# Changing a nanobody's interface with a cyclic nucleotide-binding domain

The target is a cyclic nucleotide-binding domain-containing protein.

Target sequence: MDLLEIFSDSEDLVDFPAGSVIITEGQEGDLMYVVMDGEAVISLKEKELATAGPGEIIGEMALINSEIRSATVTARTDCTLAQIDQKSFESLLRYVPDFSMHVMNVLANRLQTAYDLIE

Starting nanobody: QGQLVESGGGLVQPGGSLRLSCADAGDGFSKREMAWYRQAPGKERELVARIDRYLITYYADFVKGRFTISRDNAKSTLYLQMNSLKPEDTAMYYCARFEFRDGFTVYWGQGTRVTVSA

Structure prediction before any mutation:
Amino acid sequence: MDLLEIFSDSEDLVDFPAGSVIITEGQEGDLMYVVMDGEAVISLKEKELATAGPGEIIGEMALINSEIRSATVTARTDCTLAQIDQKSFESLLRYVPDFSMHVMNVLANRLQTAYDLIE
Amino acid sequence: QGQLVESGGGLVQPGGSLRLSCADAGDGFSKREMAWYRQAPGKERELVARIDRYLITYYADFVKGRFTISRDNAKSTLYLQMNSLKPEDTAMYYCARFEFRDGFTVYWGQGTRVTVSA
Repeated sequence: MDLLEIFSDSEDLVDFPAGSVIITEGQEGDLMYVVMDGEAVISLKEKELATAGPGEIIGEMALINSEIRSATVTARTDCTLAQIDQKSFESLLRYVPDFSMHVMNVLANRLQTAYDLIE
Repeated sequence: QGQLVESGGGLVQPGGSLRLSCADAGDGFSKREMAWYRQAPGKERELVARIDRYLITYYADFVKGRFTISRDNAKSTLYLQMNSLKPEDTAMYYCARFEFRDGFTVYWGQGTRVTVSA
């Protein structure tokens, strides 16, 4: 699944300059994003957990099981992001099965990284 | 929505072949990700195959090399070559276009029926 290709013609792009906060842990959220260009850092309580580069997703947890942001996401570089609301997320899950596998793989990889930090 | 028109369905014996076509009368066909879906009676609509603007394809596992999706951008037409057809392939087949203007949506054709039986 190449999300860069899927969203290449999106009219729903937003820019975040380097250093700006995209998602703040503990706040309500109703969007997820695809990184179209740049690199973002995912952190919790000021500890870096992961990065997200082109074609990777951020903010998906608020759409899956709660409306509360589980981590902070900050632009490490200037970032361009495609926005995905709840309706679009549900359509992707329903009609594009490899999107569902992509989300599950992202979550599994991030969970494995979190396990590694415990050790 | 009358801009996607499928054709080529019909009745065929097991092991036979059909070629489905989908004419897209809308603008910008060459830039669109296109797909074939199918729906058997009493079942959910499911993806069969997808092709993007760079001709990169995805196939559902049940296809197992029997179907080939392709496109002709000059004719604004999407194709599905179906070989080695099985009774389990009996369904209404739908052409679909992915739309990205305001989030993500799937735009559907009217469908063409494929029946595989002795």

All structures and binding changes here are computed predictions, not measurements.

## CDR2 and the acidic surface

Round 1 tries R53K, Y54F and Y58L. R53 forms a salt bridge with target D9, R53 and Y54 rest on target E5, and Y58 lies against target D98. The changes do essentially nothing to predicted binding. K53 loses the bridge, while F54 and L58 keep their contacts, suggesting that neither tyrosine hydroxyl is essential. The starting nanobody remains the working design.

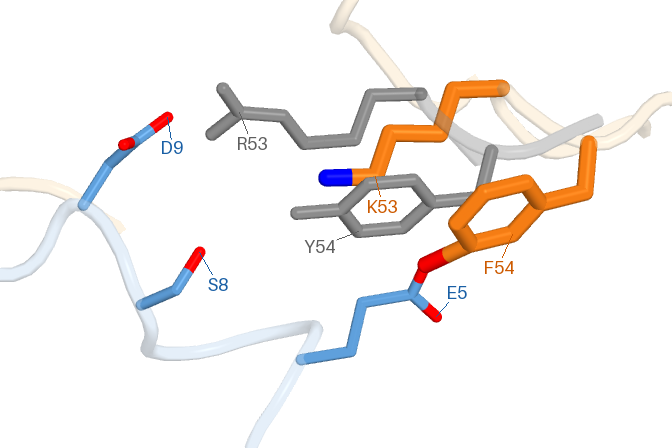
R53K and Y54F near target E5, S8 and D9, with old side chains gray, new ones orange and target residues blue. Dashes in these pictures mark polar contacts in a single prediction; only those that persist from model to model count as bonds in the text.

Round 2 combines K31H, R50Y and D52N. K31 grazes target D9, R50 pairs with target D98, and D52 sits against the like-charged target E5. This makes for a roughly unchanged binder in the model. Y50 meets target P97 and N52 has no stable contact, so relieving a repulsion may offset losing a salt bridge.

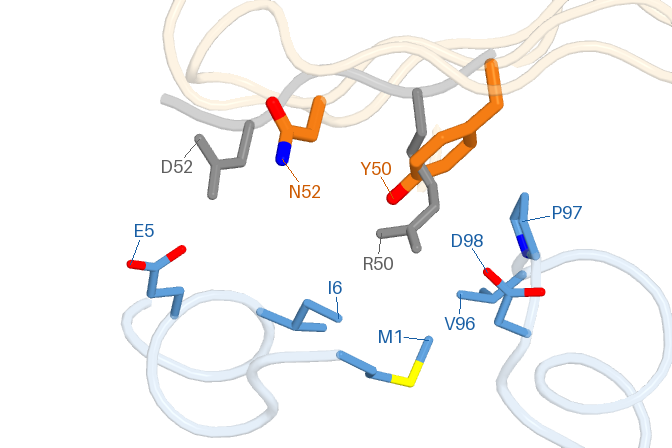
R50Y and D52N near target E5, P97 and D98.

## CDR3 and the hydrophobic patch

Round 3 introduces F98V, F100I and R101H. F98 touches target V96, F100 covers target I6 and F7, and R101 brushes target E11 and D12. The predicted complex is far weaker. No reliable pose emerges. Shrinking two rings at once may cost too much packing, but no single change can be blamed.

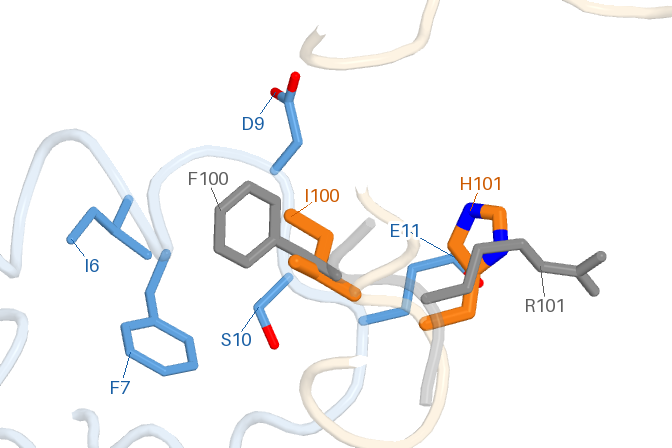
F100I and R101H near target I6, F7 and E11.

Round 4 tests E33I, D102K and F104Y. E33 skims target I6, and D102 lies near the like-charged target D12. F104 nestles against target S91, L92 and V96, its backbone hydrogen-bonded to target S88. The complex is expected to form about as readily. I33 meets target I6 and K102 makes little contact. Y104 shifts to hydrogen-bond with target S10 and the backbone of target Q83, which may compensate for leaving the old site.

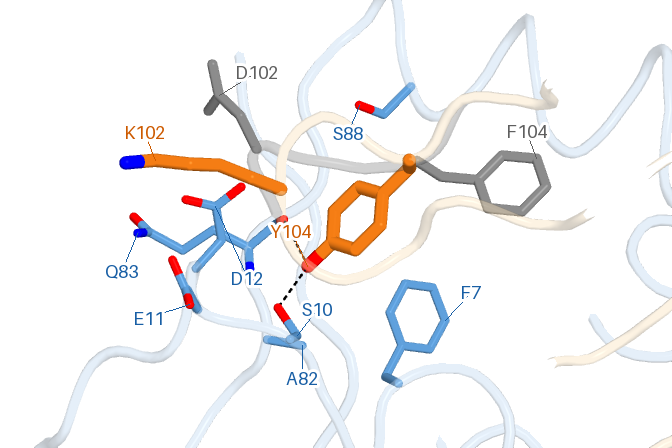
F104Y and D102K near target S10, D12, Q83 and S88.

## The arginines of CDR2

Round 5 makes R50L, I56T and R101Q. R50 bridges to target D98, I56 has no stable partner, and R101 only brushes target E11 and D12. The variant is predicted to bind better and becomes the working design. L50 lies against target M1 and P97, T56 and Q101 make little or no contact, and R53 gains hydrogen bonds to target S8 and the backbone of target E5. Either the nonpolar packing or those bonds could explain the gain.

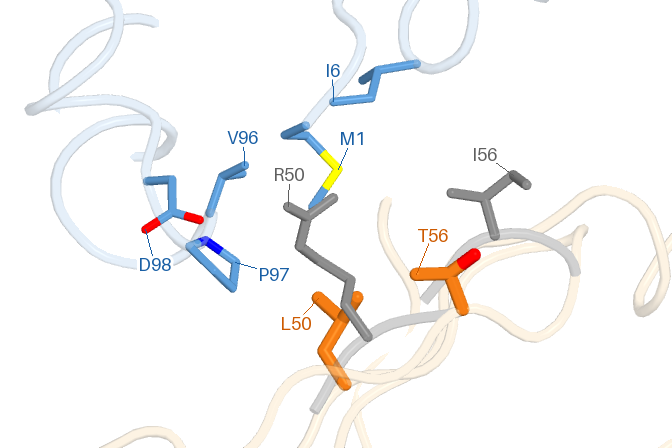
R50L and I56T near target M1, P97 and D98.

Round 6 changes only R53S, replacing the arginine that makes those hydrogen bonds and pairs with target D9. This reduces predicted binding. S53 has no lasting contact, and neighboring Y54 leaves target E5. Serine is probably too short to reach the same partners.

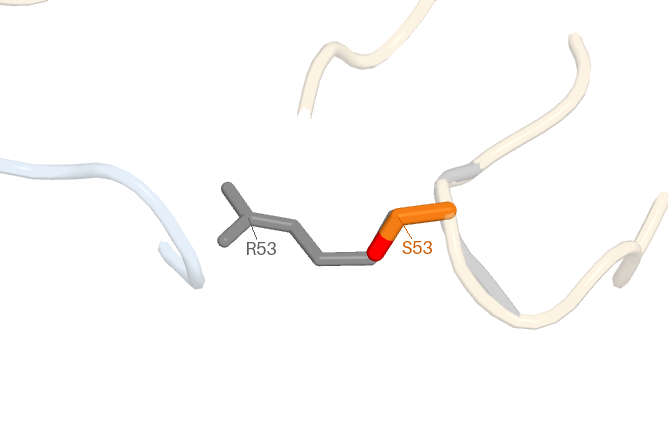
R53S, with the old binder laid onto the new pose.

## Side-chain shape in CDR3

Round 7 tries F98E, F100Y and F104S, replacing rings that together cover target I6, F7, S91, L92 and V96. This makes for a far worse predicted binder. The model cannot place it reliably, plausibly because a carboxylate and a small polar side chain suit this greasy patch poorly.

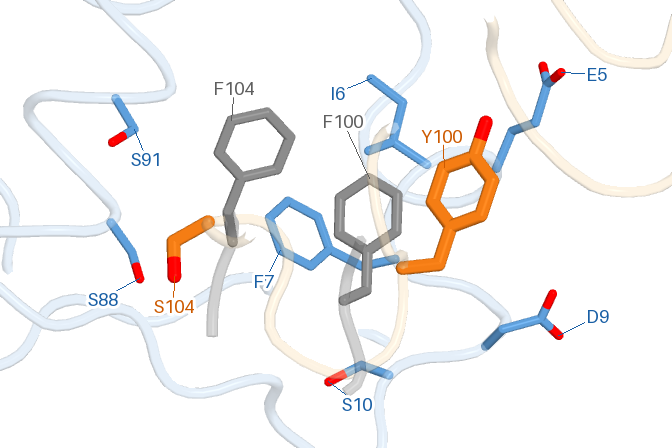
F104S and F100Y laid onto the earlier design's pose, near target I6, F7, S88 and S91.

Round 8 takes F100I alone, where the ring rests on target I6 and F7. The modelled complex is tighter, and the change joins the working design. I100 keeps both contacts and adds target D9 and S10, while D102 is no longer close to target D12. The branched side chain may fit this background better. That points to F98V, R101H or the combination as the trouble in round 3.

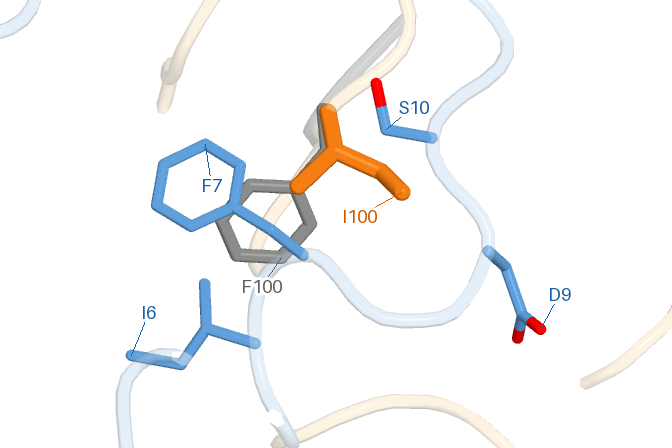
F100I near target I6, F7, D9 and S10.

Round 9 combines E33K, I100T and F104E. E33 sits near the like-charged target E5, I100 holds the contacts just described, and F104 now also reaches target I6 and F7. The complex is expected to form far less readily. There is no dependable pose, though burying a charge at binder position 104 is a likely cost.

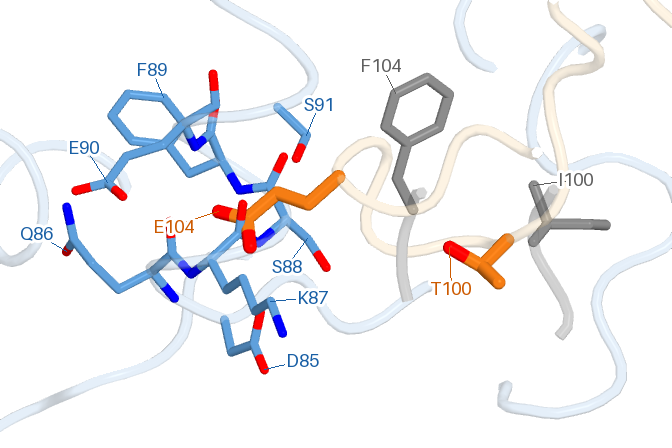
F104E and I100T laid onto the earlier design's pose, near target K87, S88 and S91.

Round 10 tests Y54F, F98Y and F104V. Y54 touches target E5, F98 touches target V96, and F104 spans the hydrophobic patch. The variant is predicted to bind far worse. Its placement is uncertain, but since Y54F is tolerated in round 1, suspicion falls on the added hydroxyl of Y98 or the smaller V104.

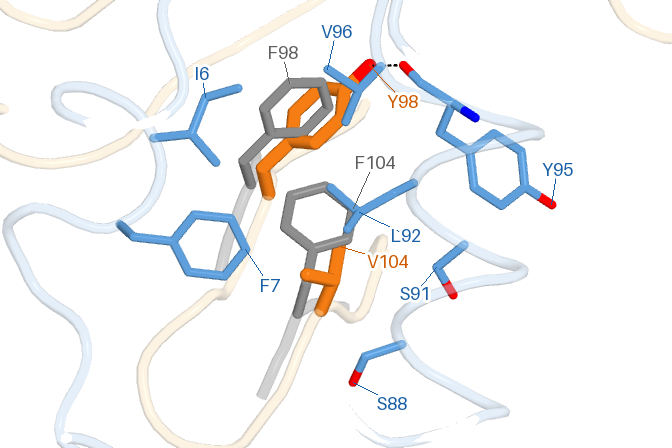
F104V and F98Y near target F7, L92 and V96.

## The acidic edge and the neighboring core

Round 11 introduces E33T, L50R and D52T. E33 and D52 both put negative charge near target E5, while L50 contacts target M1 and P97. The changes improve predicted binding, and all enter the working design. T33 rests on target I6, R50 bridges to target D2 and D98, and T52 and T56 hydrogen-bond to target E5. R32 takes over the bridge to target D9 from R53. Better charge complementarity is the likely reason, although no change is isolated.

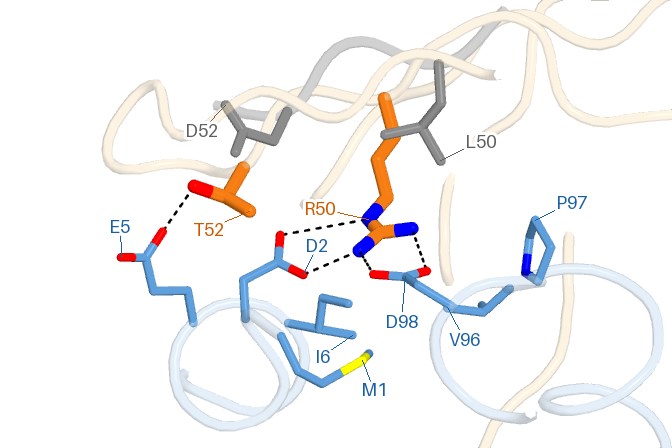
L50R and D52T near target D2, E5 and D98.

Round 12 makes I100F, where isoleucine now touches target F7, D9 and S10. The model sees an essentially unchanged binder, so I100 stays. F100 covers the same residues plus target I6, as other contacts come and go. Isoleucine's earlier advantage seems to depend on its surroundings.

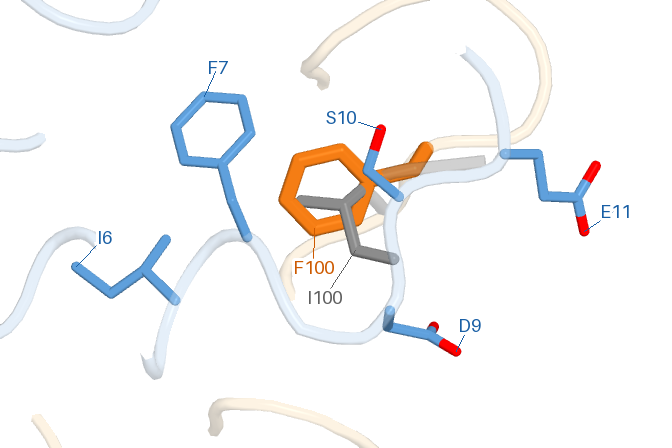
I100F near target I6, F7, D9 and S10.

Round 13 tries R53K, Y58K and F104Y. R53 hydrogen-bonds to target S8, Y58 lies on target D98, and F104 contacts target F7, S91, L92 and V96. The predicted complex is far weaker. K53 pairs with target D9 and K58 stays on target D98, but Y104 retains only target L92. Unlike in round 4, its hydroxyl finds no target partner, so the lost packing may go uncompensated.

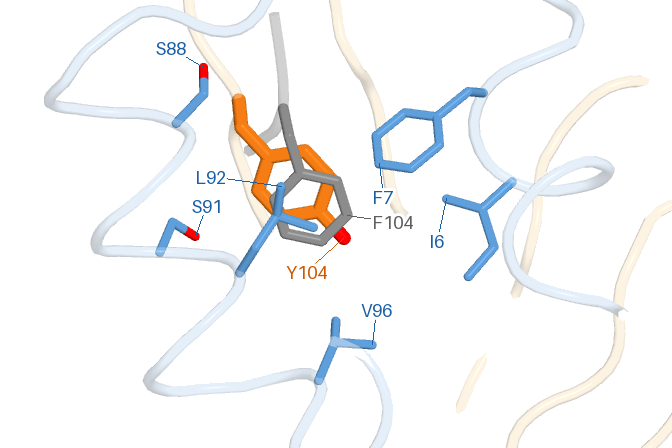
F104Y near target F7, S91, L92 and V96.

Round 14 puts R53K, Y58F and F104D at the same positions, starting from the same contacts. The complex is expected to form far less readily. No trustworthy pose results, but a short, charged side chain in the hydrophobic patch is the likeliest cause.

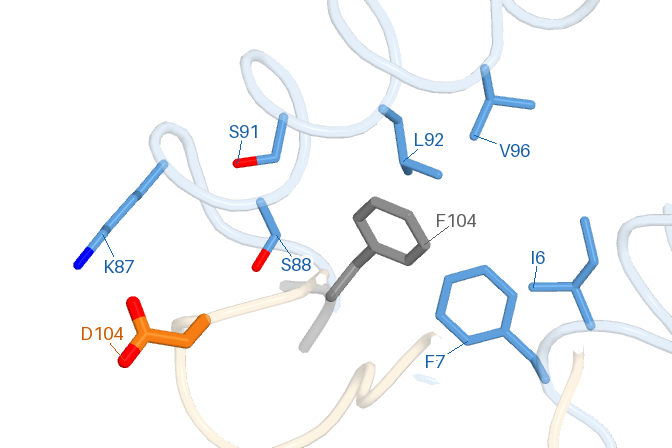
F104D laid onto the earlier design's pose, near target F7, L92 and V96.

## The polar rim

Round 15 tests Q101R, where glutamine leans on target E11. The variant is predicted to bind about as well, and Q101 stays. R101 makes salt bridges to target D9 and E11, plus backbone hydrogen bonds. These may only repay the cost of stripping water from the charges.

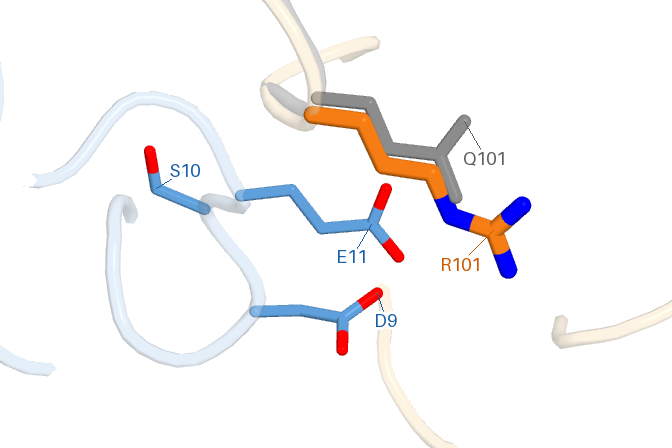
Q101R near target D9, S10 and E11.

Round 16 combines T52D, R53S and Y54G. T52 touches target D2 and hydrogen-bonds to target E5, R53 bonds to target S8, and Y54 rests on target E5. The changes reduce predicted binding. D52 still touches target E5 but without the hydrogen bond, S53 makes only glancing contact, and R50 loses target D2. A new backbone bond from G54 to target E5 apparently cannot make up for this.

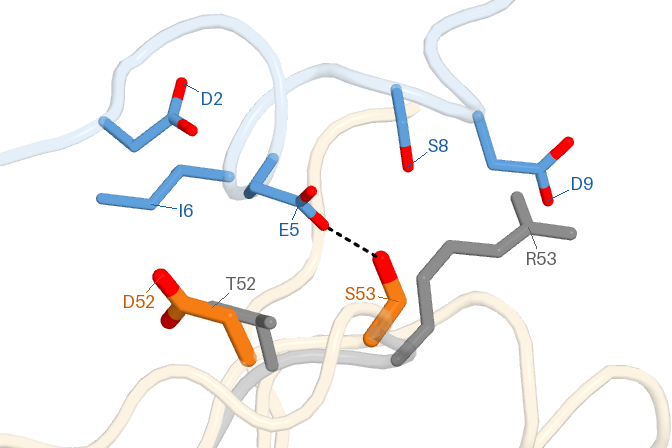
T52D and R53S near target D2, E5 and S8.

Round 17 makes R32S, at the arginine paired with target D9. The result is a comparable predicted binder, and R32 stays. S32 has no stable contact, which suggests that this salt bridge is dispensable.

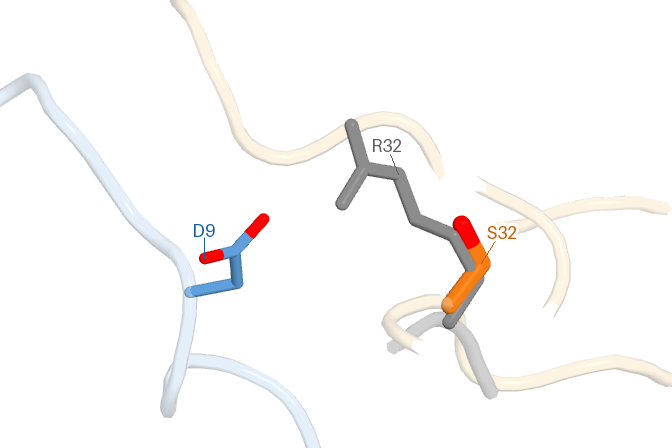
R32S near target D9.

Round 18 introduces K31L, T33Q and Y58F, at residues touching target D9, I6 and D98, respectively. The modelled complex is far weaker. F58 keeps its contact, but L31 and Q33 only skim the surface. R50 and T52 lose target D2, and T56 loses its bond to target E5. The changes may unsettle CDR2, though the contacts do not show which is responsible.

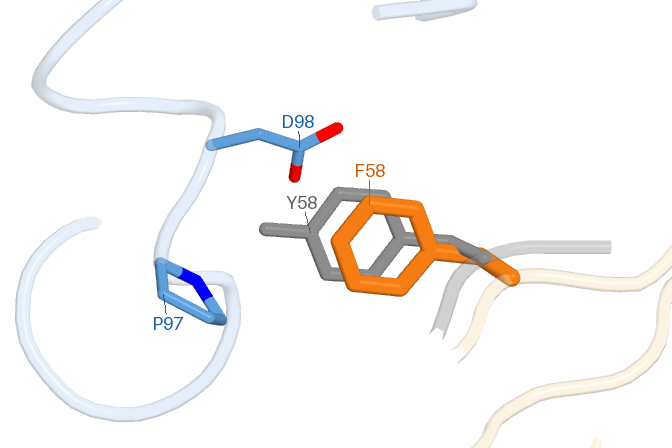
Y58F near target P97 and D98.

## The whole interface

The best design is the one from round 11, predicted to bind far better than the start. It carries E33T, D52T, I56T, F100I and R101Q.

Final sequence: QGQLVESGGGLVQPGGSLRLSCADAGDGFSKRTMAWYRQAPGKERELVARITRYLTTYYADFVKGRFTISRDNAKSTLYLQMNSLKPEDTAMYYCARFEIQDGFTVYWGQGTRVTVSA

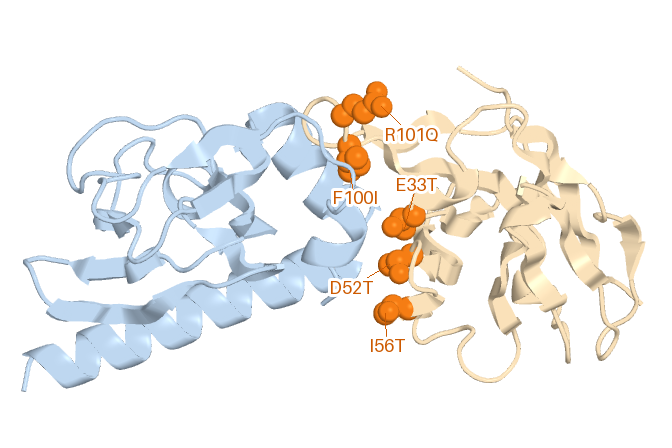
The final complex, with the target pale blue, the binder pale orange and side chains that differ from the start as orange spheres.

The predictions favor a hydrophobic CDR3 core, with F98, I100 and F104 covering target I6, F7, L92 and V96. Binder position 100 accepts isoleucine or phenylalanine, while 98 and 104 are safest as phenylalanine. Every variant with a smaller or charged residue at those two sites fares far worse, though always alongside other changes, and Y104 is unreliable. Framework Y37, L47 and W108, together with V106, cover target Y95 and P97 but remain untested.

Around the core, the predictions favor positive charge and hydrogen-bond donors: R50 facing target D2 and D98, T52 and T56 facing target E5, and the long R53 reaching target S8. Leucine is also workable at binder position 50, and T33 sits well on target I6. Avoid acidic side chains near target E5 and serine at binder position 53. Extra salt bridges from binder positions 32 and 101 bring little predicted benefit.